A binder for the LprI N-terminal domain-containing protein of Lysobacter defluvii, annotated as a lysozyme inhibitor, faced a chemically mixed surface. Helices and loops presented leucine, alanine, methionine and tryptophan alongside acidic and basic side chains, so nonpolar groups had to be covered without stranding charges away from water. The starting point was a helical minibinder of 70 residues. All structures and outcomes described here came from computation, and none was measured in an assay.

The target sequence, possibly one domain of the protein, was: MAAGALLVLAANLHAQDIGSDWPEGSSMHTLHMESKRLDSAHAALSDAHAGLLARLERMGGGAPVLAGEVALHHERWVAYRKADCELSGTLTGAGGAWPAVHGLTCERTQVENRARAVDTVRRCLEGLPPDHARFEQLECLEGLVDGFDHGY

The starting binder was: PAEVVEFLRSKGLPVTRSGAVDAMFALEKLSEENPGDDEVQEQASTLFDEFQRLLMAGEFDDEDAEERLA

Folding the sequences together gives this model.
Amino acid sequence: MAAGALLVLAANLHAQDIGSDWPEGSSMHTLHMESKRLDSAHAALSDAHAGLLARLERMGGGAPVLAGEVALHHERWVAYRKADCELSGTLTGAGGAWPAVHGLTCERTQVENRARAVDTVRRCLEGLPPDHARFEQLECLEGLVDGFDHGY
Amino acid sequence: PAEVVEFLRSKGLPVTRSGAVDAMFALEKLSEENPGDDEVQEQASTLFDEFQRLLMAGEFDDEDAEERLA
Repeated sequence: MAAGALLVLAANLHAQDIGSDWPEGSSMHTLHMESKRLDSAHAALSDAHAGLLARLERMGGGAPVLAGEVALHHERWVAYRKADCELSGTLTGAGGAWPAVHGLTCERTQVENRARAVDTVRRCLEGLPPDHARFEQLECLEGLVDGFDHGY
Repeated sequence: PAEVVEFLRSKGLPVTRSGAVDAMFALEKLSEENPGDDEVQEQASTLFDEFQRLLMAGEFDDEDAEERLA
């Protein structure tokens, strides 16, 4: 179907400005704002995750194998988050762009929460003394697992 | 999913989340500016819904989104 080409010609004739005419509180304005906030959230998570992997790779011993497991876990978490937030948007039931708003809000919240958890783990590792035991690395990484049972 | 990539390219928009949001805005404006044109309404609604579904699924988040969706 060439619907996109037909719509492009019509849309180009109207000189539209994104976000400027949408009232505060509307689904379109809210979608614009969530999309912008999500850019920042993804950047924060990407930086925190890359930093965590780099730290694990520099620590030596078994840490490079652990970095691989952490990277795989992150990929699986991303897949889960996508499914979770797709469902969140789908269950919205409202018209307009409200399903996308709820999907992106779900994503932003989860990405922001994950970024903080990953950064906390990285700082925990950075605080370990040079002669730390391997179990101390593992304890720092527990924060990557939602609902981790600390054994007490 | 190929249709959304074709639309983005035709508008000069990137195959990214922000490009998809911009496309949804353009499609909503097109609908508002063409009341009573049933073909425009149906085509705009179909593409709008597809962009929305892909956005909710995070399909525009990754660097390989254009290759995957095309």

In the starting model, the binder's first helix touched the target near its N-terminus. The second ran from the target's Ile18 and Trp22 to Leu38 and Asp39, while the third lay against the target's Gly96 to Ala100, followed by a loop whose acidic residues paired with the target's Arg81 and Lys82. Each candidate carried one or two replacements in the binder and was compared with the reference, the best design up to that point.

The first candidate, S10Y with R17S, was expected to be a much weaker binder. The binder's Arg17 had formed a salt bridge with the target's Asp39, hydrogen-bonded to the backbone of Ser35 and rested against Leu38 and Leu104. Serine hardly reached this patch, and the new Tyr10 only grazed the target's Ala11. Lost packing at position 17 was a plausible cause, although the replacements were not separated.

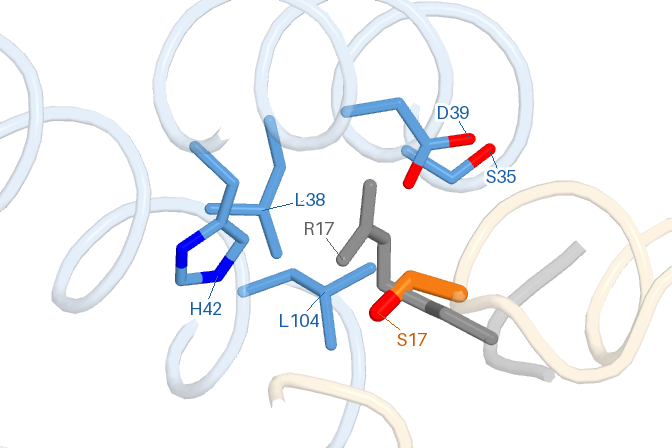
R17S beside target Ser35, Leu38, Asp39 and Leu104, with the old side chain gray, the new one orange and the target's residues blue. Dashes in these pictures mark polar contacts in a single prediction; the description keeps to bonds found in a majority of the models.

Combining F25Q with D61K was predicted to weaken binding. In the second helix, Gln25 gave up phenylalanine's contacts with the target's Ile18 and His32, though it reached Trp22 and hydrogen-bonded to the backbone of Met28. Reversing the charge at position 61 removed the salt bridge to the target's Arg81, and the one between binder Asp62 and target Lys82 also disappeared. Either replacement could have been responsible.

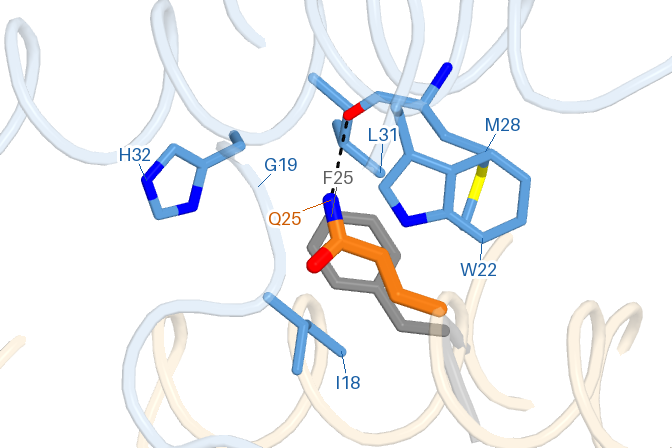
F25Q among target Ile18, Trp22, Met28 and His32.

M24Y left predicted binding about the same. The tyrosine kept methionine's contact with the target's Leu31 and added Met28, Ala97 and Ala100. Meanwhile, the binder's Gln52 and Met56 each lost an interaction with Ala100, and its Asp61 lost the salt bridge, so gains and losses may have cancelled.

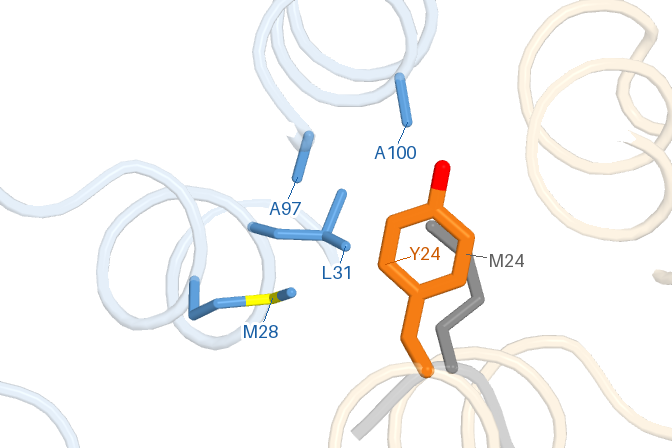
M24Y with target Met28, Leu31, Ala97 and Ala100.

R17I, made alone, was expected neither to help nor to hurt. Isoleucine could form no salt bridge but still lay against the target's Ser35 and Leu38, while the binder's Ser18 hydrogen-bonded to Asp39 and its Leu55 covered Leu104. The charge thus appeared dispensable when a nonpolar side chain occupied the patch. The starting design remained the reference.

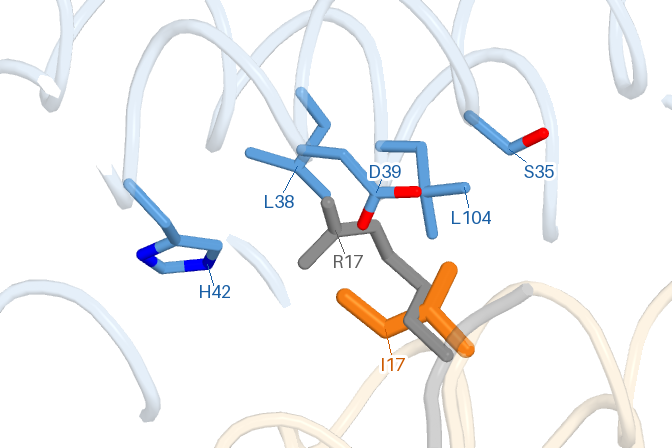
R17I near target Ser35, Leu38 and Asp39.

The pair D22H and E28Y was predicted to strengthen binding, and this candidate became the reference. Both positions, in the second helix, kept their partners: His22 lay against the target's Ile18, and Tyr28 against its Trp22. Exchanging carboxylates for rings probably suited these hydrophobic neighbours, since burying a charge is costly, but neither replacement could be credited alone.

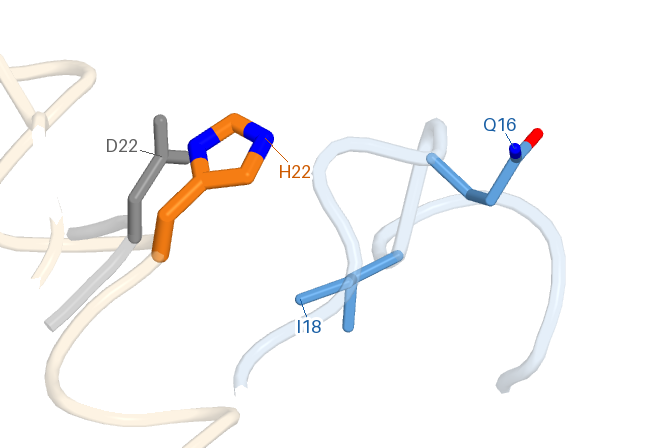
D22H beside target Gln16 and Ile18.

With K11I added to this new reference, no real change in binding was predicted. Lys11, in the first helix, had hydrogen-bonded to the backbone of the target's Ala11 and touched Leu13. Isoleucine met Ala10 instead, apparently an even exchange.

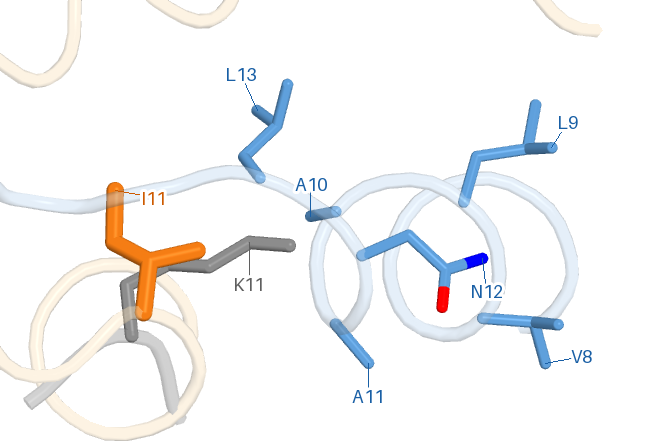
K11I along the target stretch from Val8 to Leu13.

A candidate bearing Y28F and R53D was expected to be a weaker binder. Phe28 still contacted the target's Trp22, and Asp53, in the third helix, found no lasting partner where arginine had only brushed the target's Glu86. The contacts explained little, though the missing hydroxyl or a new negative charge near Glu86 might have mattered.

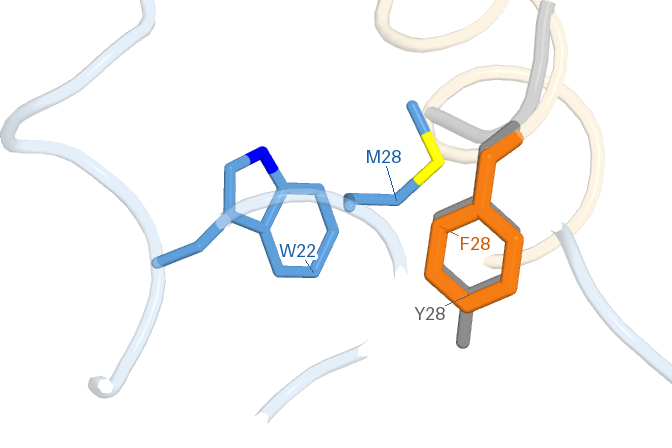
Y28F next to target Trp22 and Met28.

E3S made no appreciable difference to predicted binding. Neither glutamate nor serine held a contact with the target from this position at the start of the first helix.

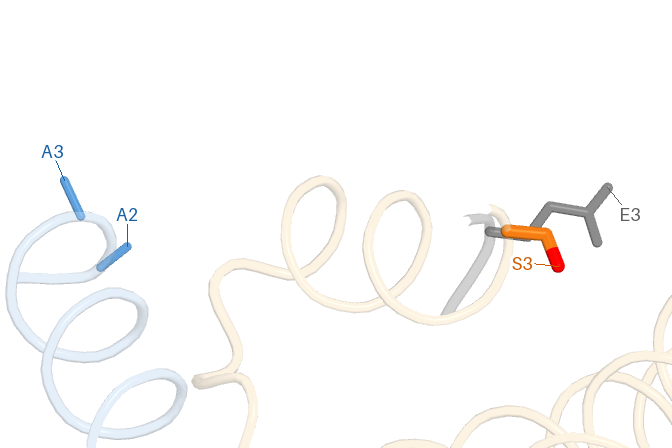
E3S near target Ala2 and Ala3.

The single replacement M56F was expected to hurt. In the third helix, Met56 had fitted against the target's Gly89, Pro99 and Ala100, and phenylalanine kept these while adding Glu86 and Thr90. More contact was therefore no guarantee of improvement. A rigid ring may have suited this partly polar surface less well than flexible methionine.

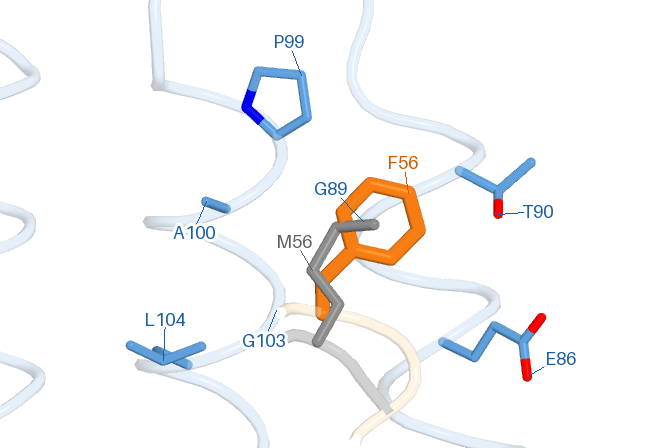
M56F against target Glu86, Gly89, Thr90, Pro99 and Ala100.

Together, K11F and Q52W were predicted to weaken binding greatly. Phe11 touched the target's Ala10 and Ala11 in place of lysine's hydrogen bond. In the third helix, Gln52 had hydrogen-bonded to the target backbone at Gly96 and Ala100, and tryptophan lost both bonds. The binder shifted, drawing its Val21 and Met24 off the target's Leu31. Since position 11 had tolerated isoleucine, the bulky indole was the likelier cause, though this remained an inference.

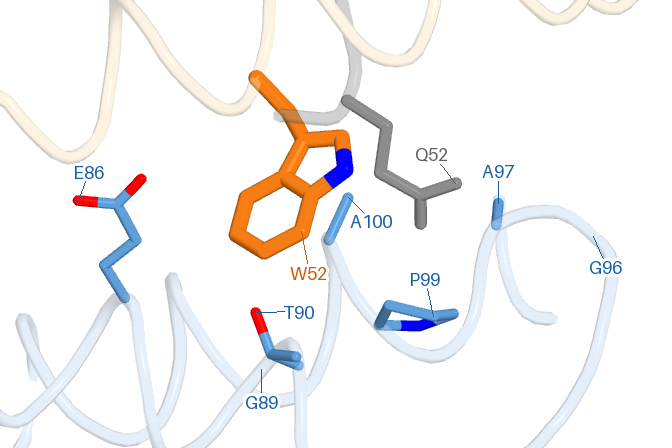
Q52W with target Gly89, Gly96, Pro99 and Ala100.

R17N with A57D was expected to give a far weaker binder. Asn17 still touched the target's Ser35 and Leu38 but traded the Asp39 salt bridge for hydrogen bonds. Asp57 placed a negative charge beside the target's Glu86, where alanine had sat, and the binder's Phe48 left Gly96 and Ala97. Both charge repulsion and the shorter, polar side chain at position 17 could have contributed.

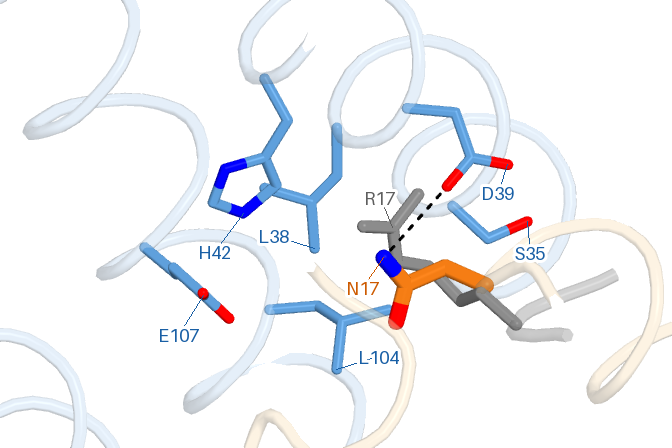
R17N near target Ser35, Leu38 and Asp39.

Weaker binding was predicted for F25L combined with M56Q. Leu25 retained the target's Ile18 and Trp22 and added Met28. Gln56 hydrogen-bonded to the target's Thr90 and the backbone of Glu86 but lost Ala100. Those bonds may not have repaid the loss of methionine's nonpolar fit, although a cost from the leucine could not be excluded.

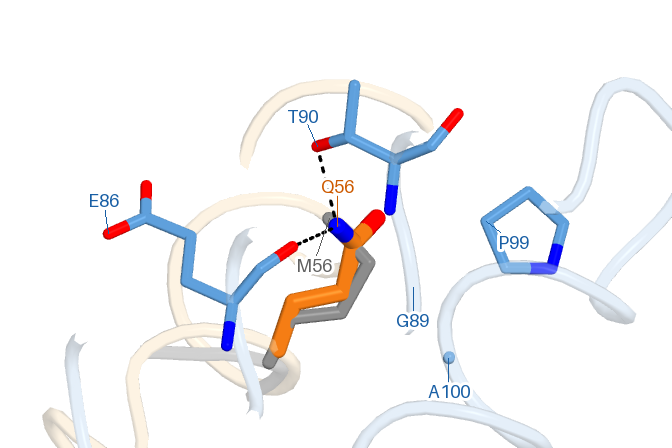
M56Q among target Glu86, Gly89, Thr90, Pro99 and Ala100.

R17K and F48Y, in combination, were expected to hurt severely, conservative as both were. Lys17 stayed on the target's Leu38 but left Ser35 and paired with Glu107 instead of Asp39. Tyr48, in the third helix, made only faint contact with the target's Met28, Gly96 and Ala97, on which phenylalanine had rested. Its hydroxyl may have been unwelcome there, but the two effects could not be separated.

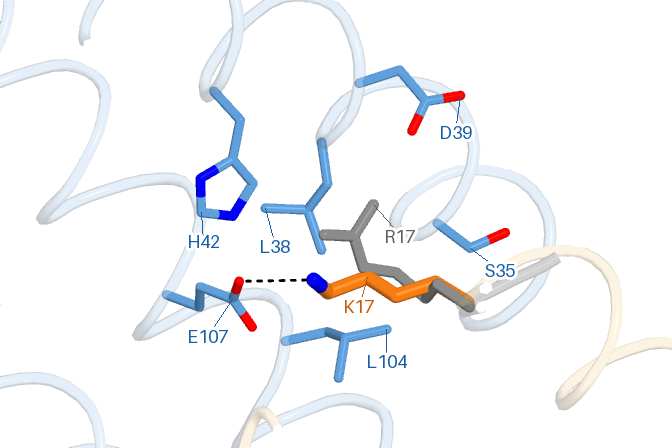
R17K with target Leu38, Asp39 and Glu107.

The candidate carrying F7P and R17Q was predicted to bind far more weakly. No reliable arrangement of the complex emerged, so new contacts could not be read. Phe7 had held no consistent contact in the reference, but proline could have disrupted the first helix, and glutamine removed the charge at position 17 without supplying a hydrophobic substitute.

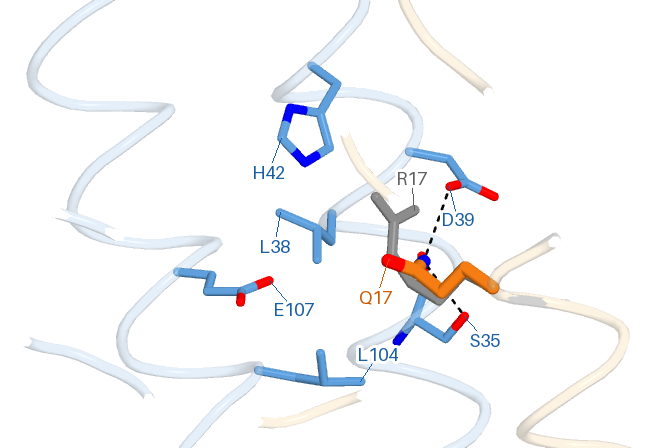
R17Q and target Ser35, Leu38, Asp39 and Leu104.

Predicted binding was essentially unchanged by E3Q. Like the glutamate before it, the glutamine made no stable contact with the target.

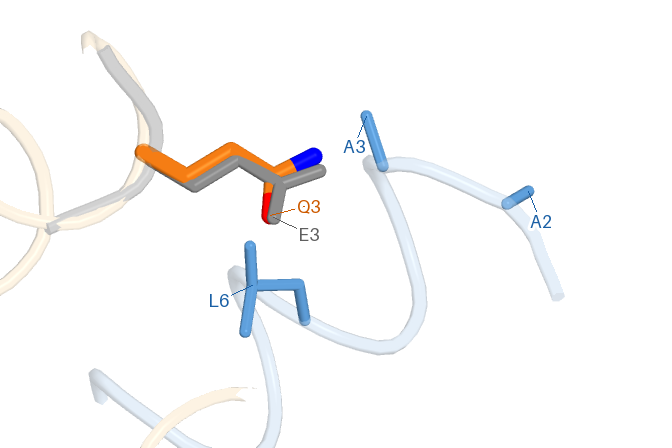
E3Q near target Ala2, Ala3 and Leu6.

E3Y with A26V was expected to bind about as well as the reference. Tyr3 reached the target's Ala3, and Val26, in the second helix, touched Leu13 just as alanine had. The added bulk brought no evident benefit.

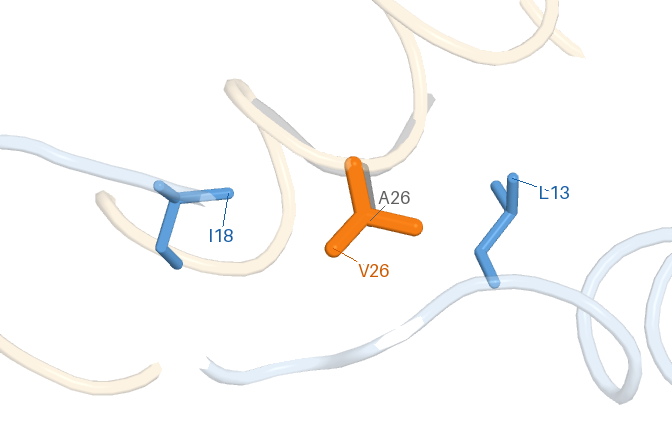
A26V beside target Leu13 and Ile18.

F25A was expected to be a stronger binder and became the reference, with His22 and Tyr28 retained. Alanine kept the ring's contacts with the target's Ile18 and Trp22, while the binder's Met24 gained Met28 and its Lys29 gained Trp22. Removing bulk probably let the second helix settle more closely, a reading compatible with the poorer candidates that had carried glutamine or leucine here.

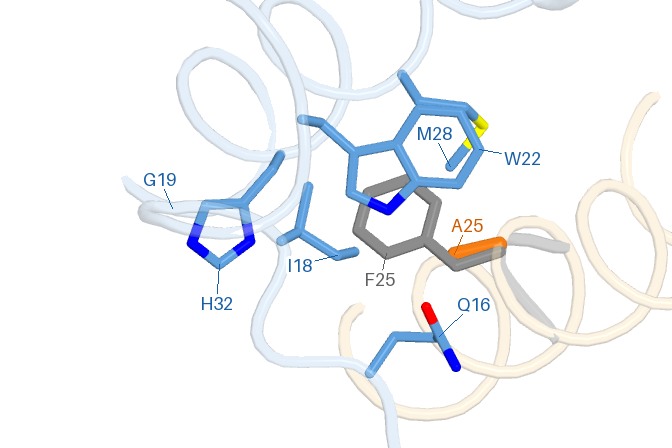
F25A with target Ile18, Trp22, Met28 and His32.

R53L was predicted to leave binding about where it stood, and was not kept. Arginine had scarcely reached the target's Glu86, and leucine made no persistent contact, so little was exchanged.

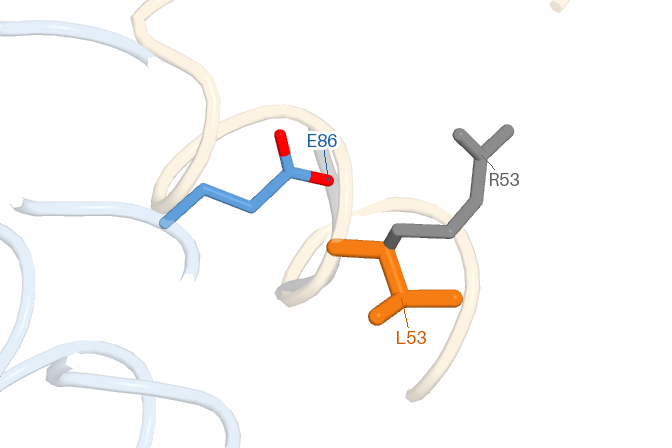
R53L near target Glu86.

The best design overall therefore carried D22H, F25A and E28Y, all in the second helix. It was expected to be a stronger binder than the starting design, and its interface was modelled with confidence.

Its sequence was: PAEVVEFLRSKGLPVTRSGAVHAMAALYKLSEENPGDDEVQEQASTLFDEFQRLLMAGEFDDEDAEERLA

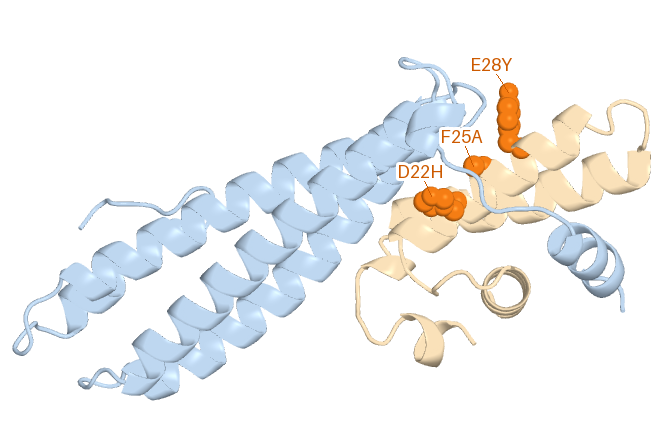
The final complex, with the target pale blue, the binder pale orange and the side chains that differ from the start as orange spheres.

Taken together, the predictions favored a second helix fitted closely to the target's Ile18 and Trp22, with a small side chain at binder position 25 and, as a pair, histidine at 22 and tyrosine at 28 in place of acids. Position 17 accepted arginine or isoleucine against the target's Leu38, whereas serine, asparagine, lysine and glutamine appeared only in much poorer candidates, always with a second replacement. In the third helix, the predictions favored keeping Phe48 on the target's Gly96 and Ala97, Gln52 bonded to the nearby backbone, and flexible, nonpolar Met56 against Pro99 and Ala100. The best design also kept the acidic loop facing the target's Arg81 and Lys82, while binder position 3 tolerated varied side chains. Best avoided were a ring at position 56 and, on the less certain evidence of paired replacements, tryptophan at 52, proline in the first helix and new negative charges near the target's Glu86.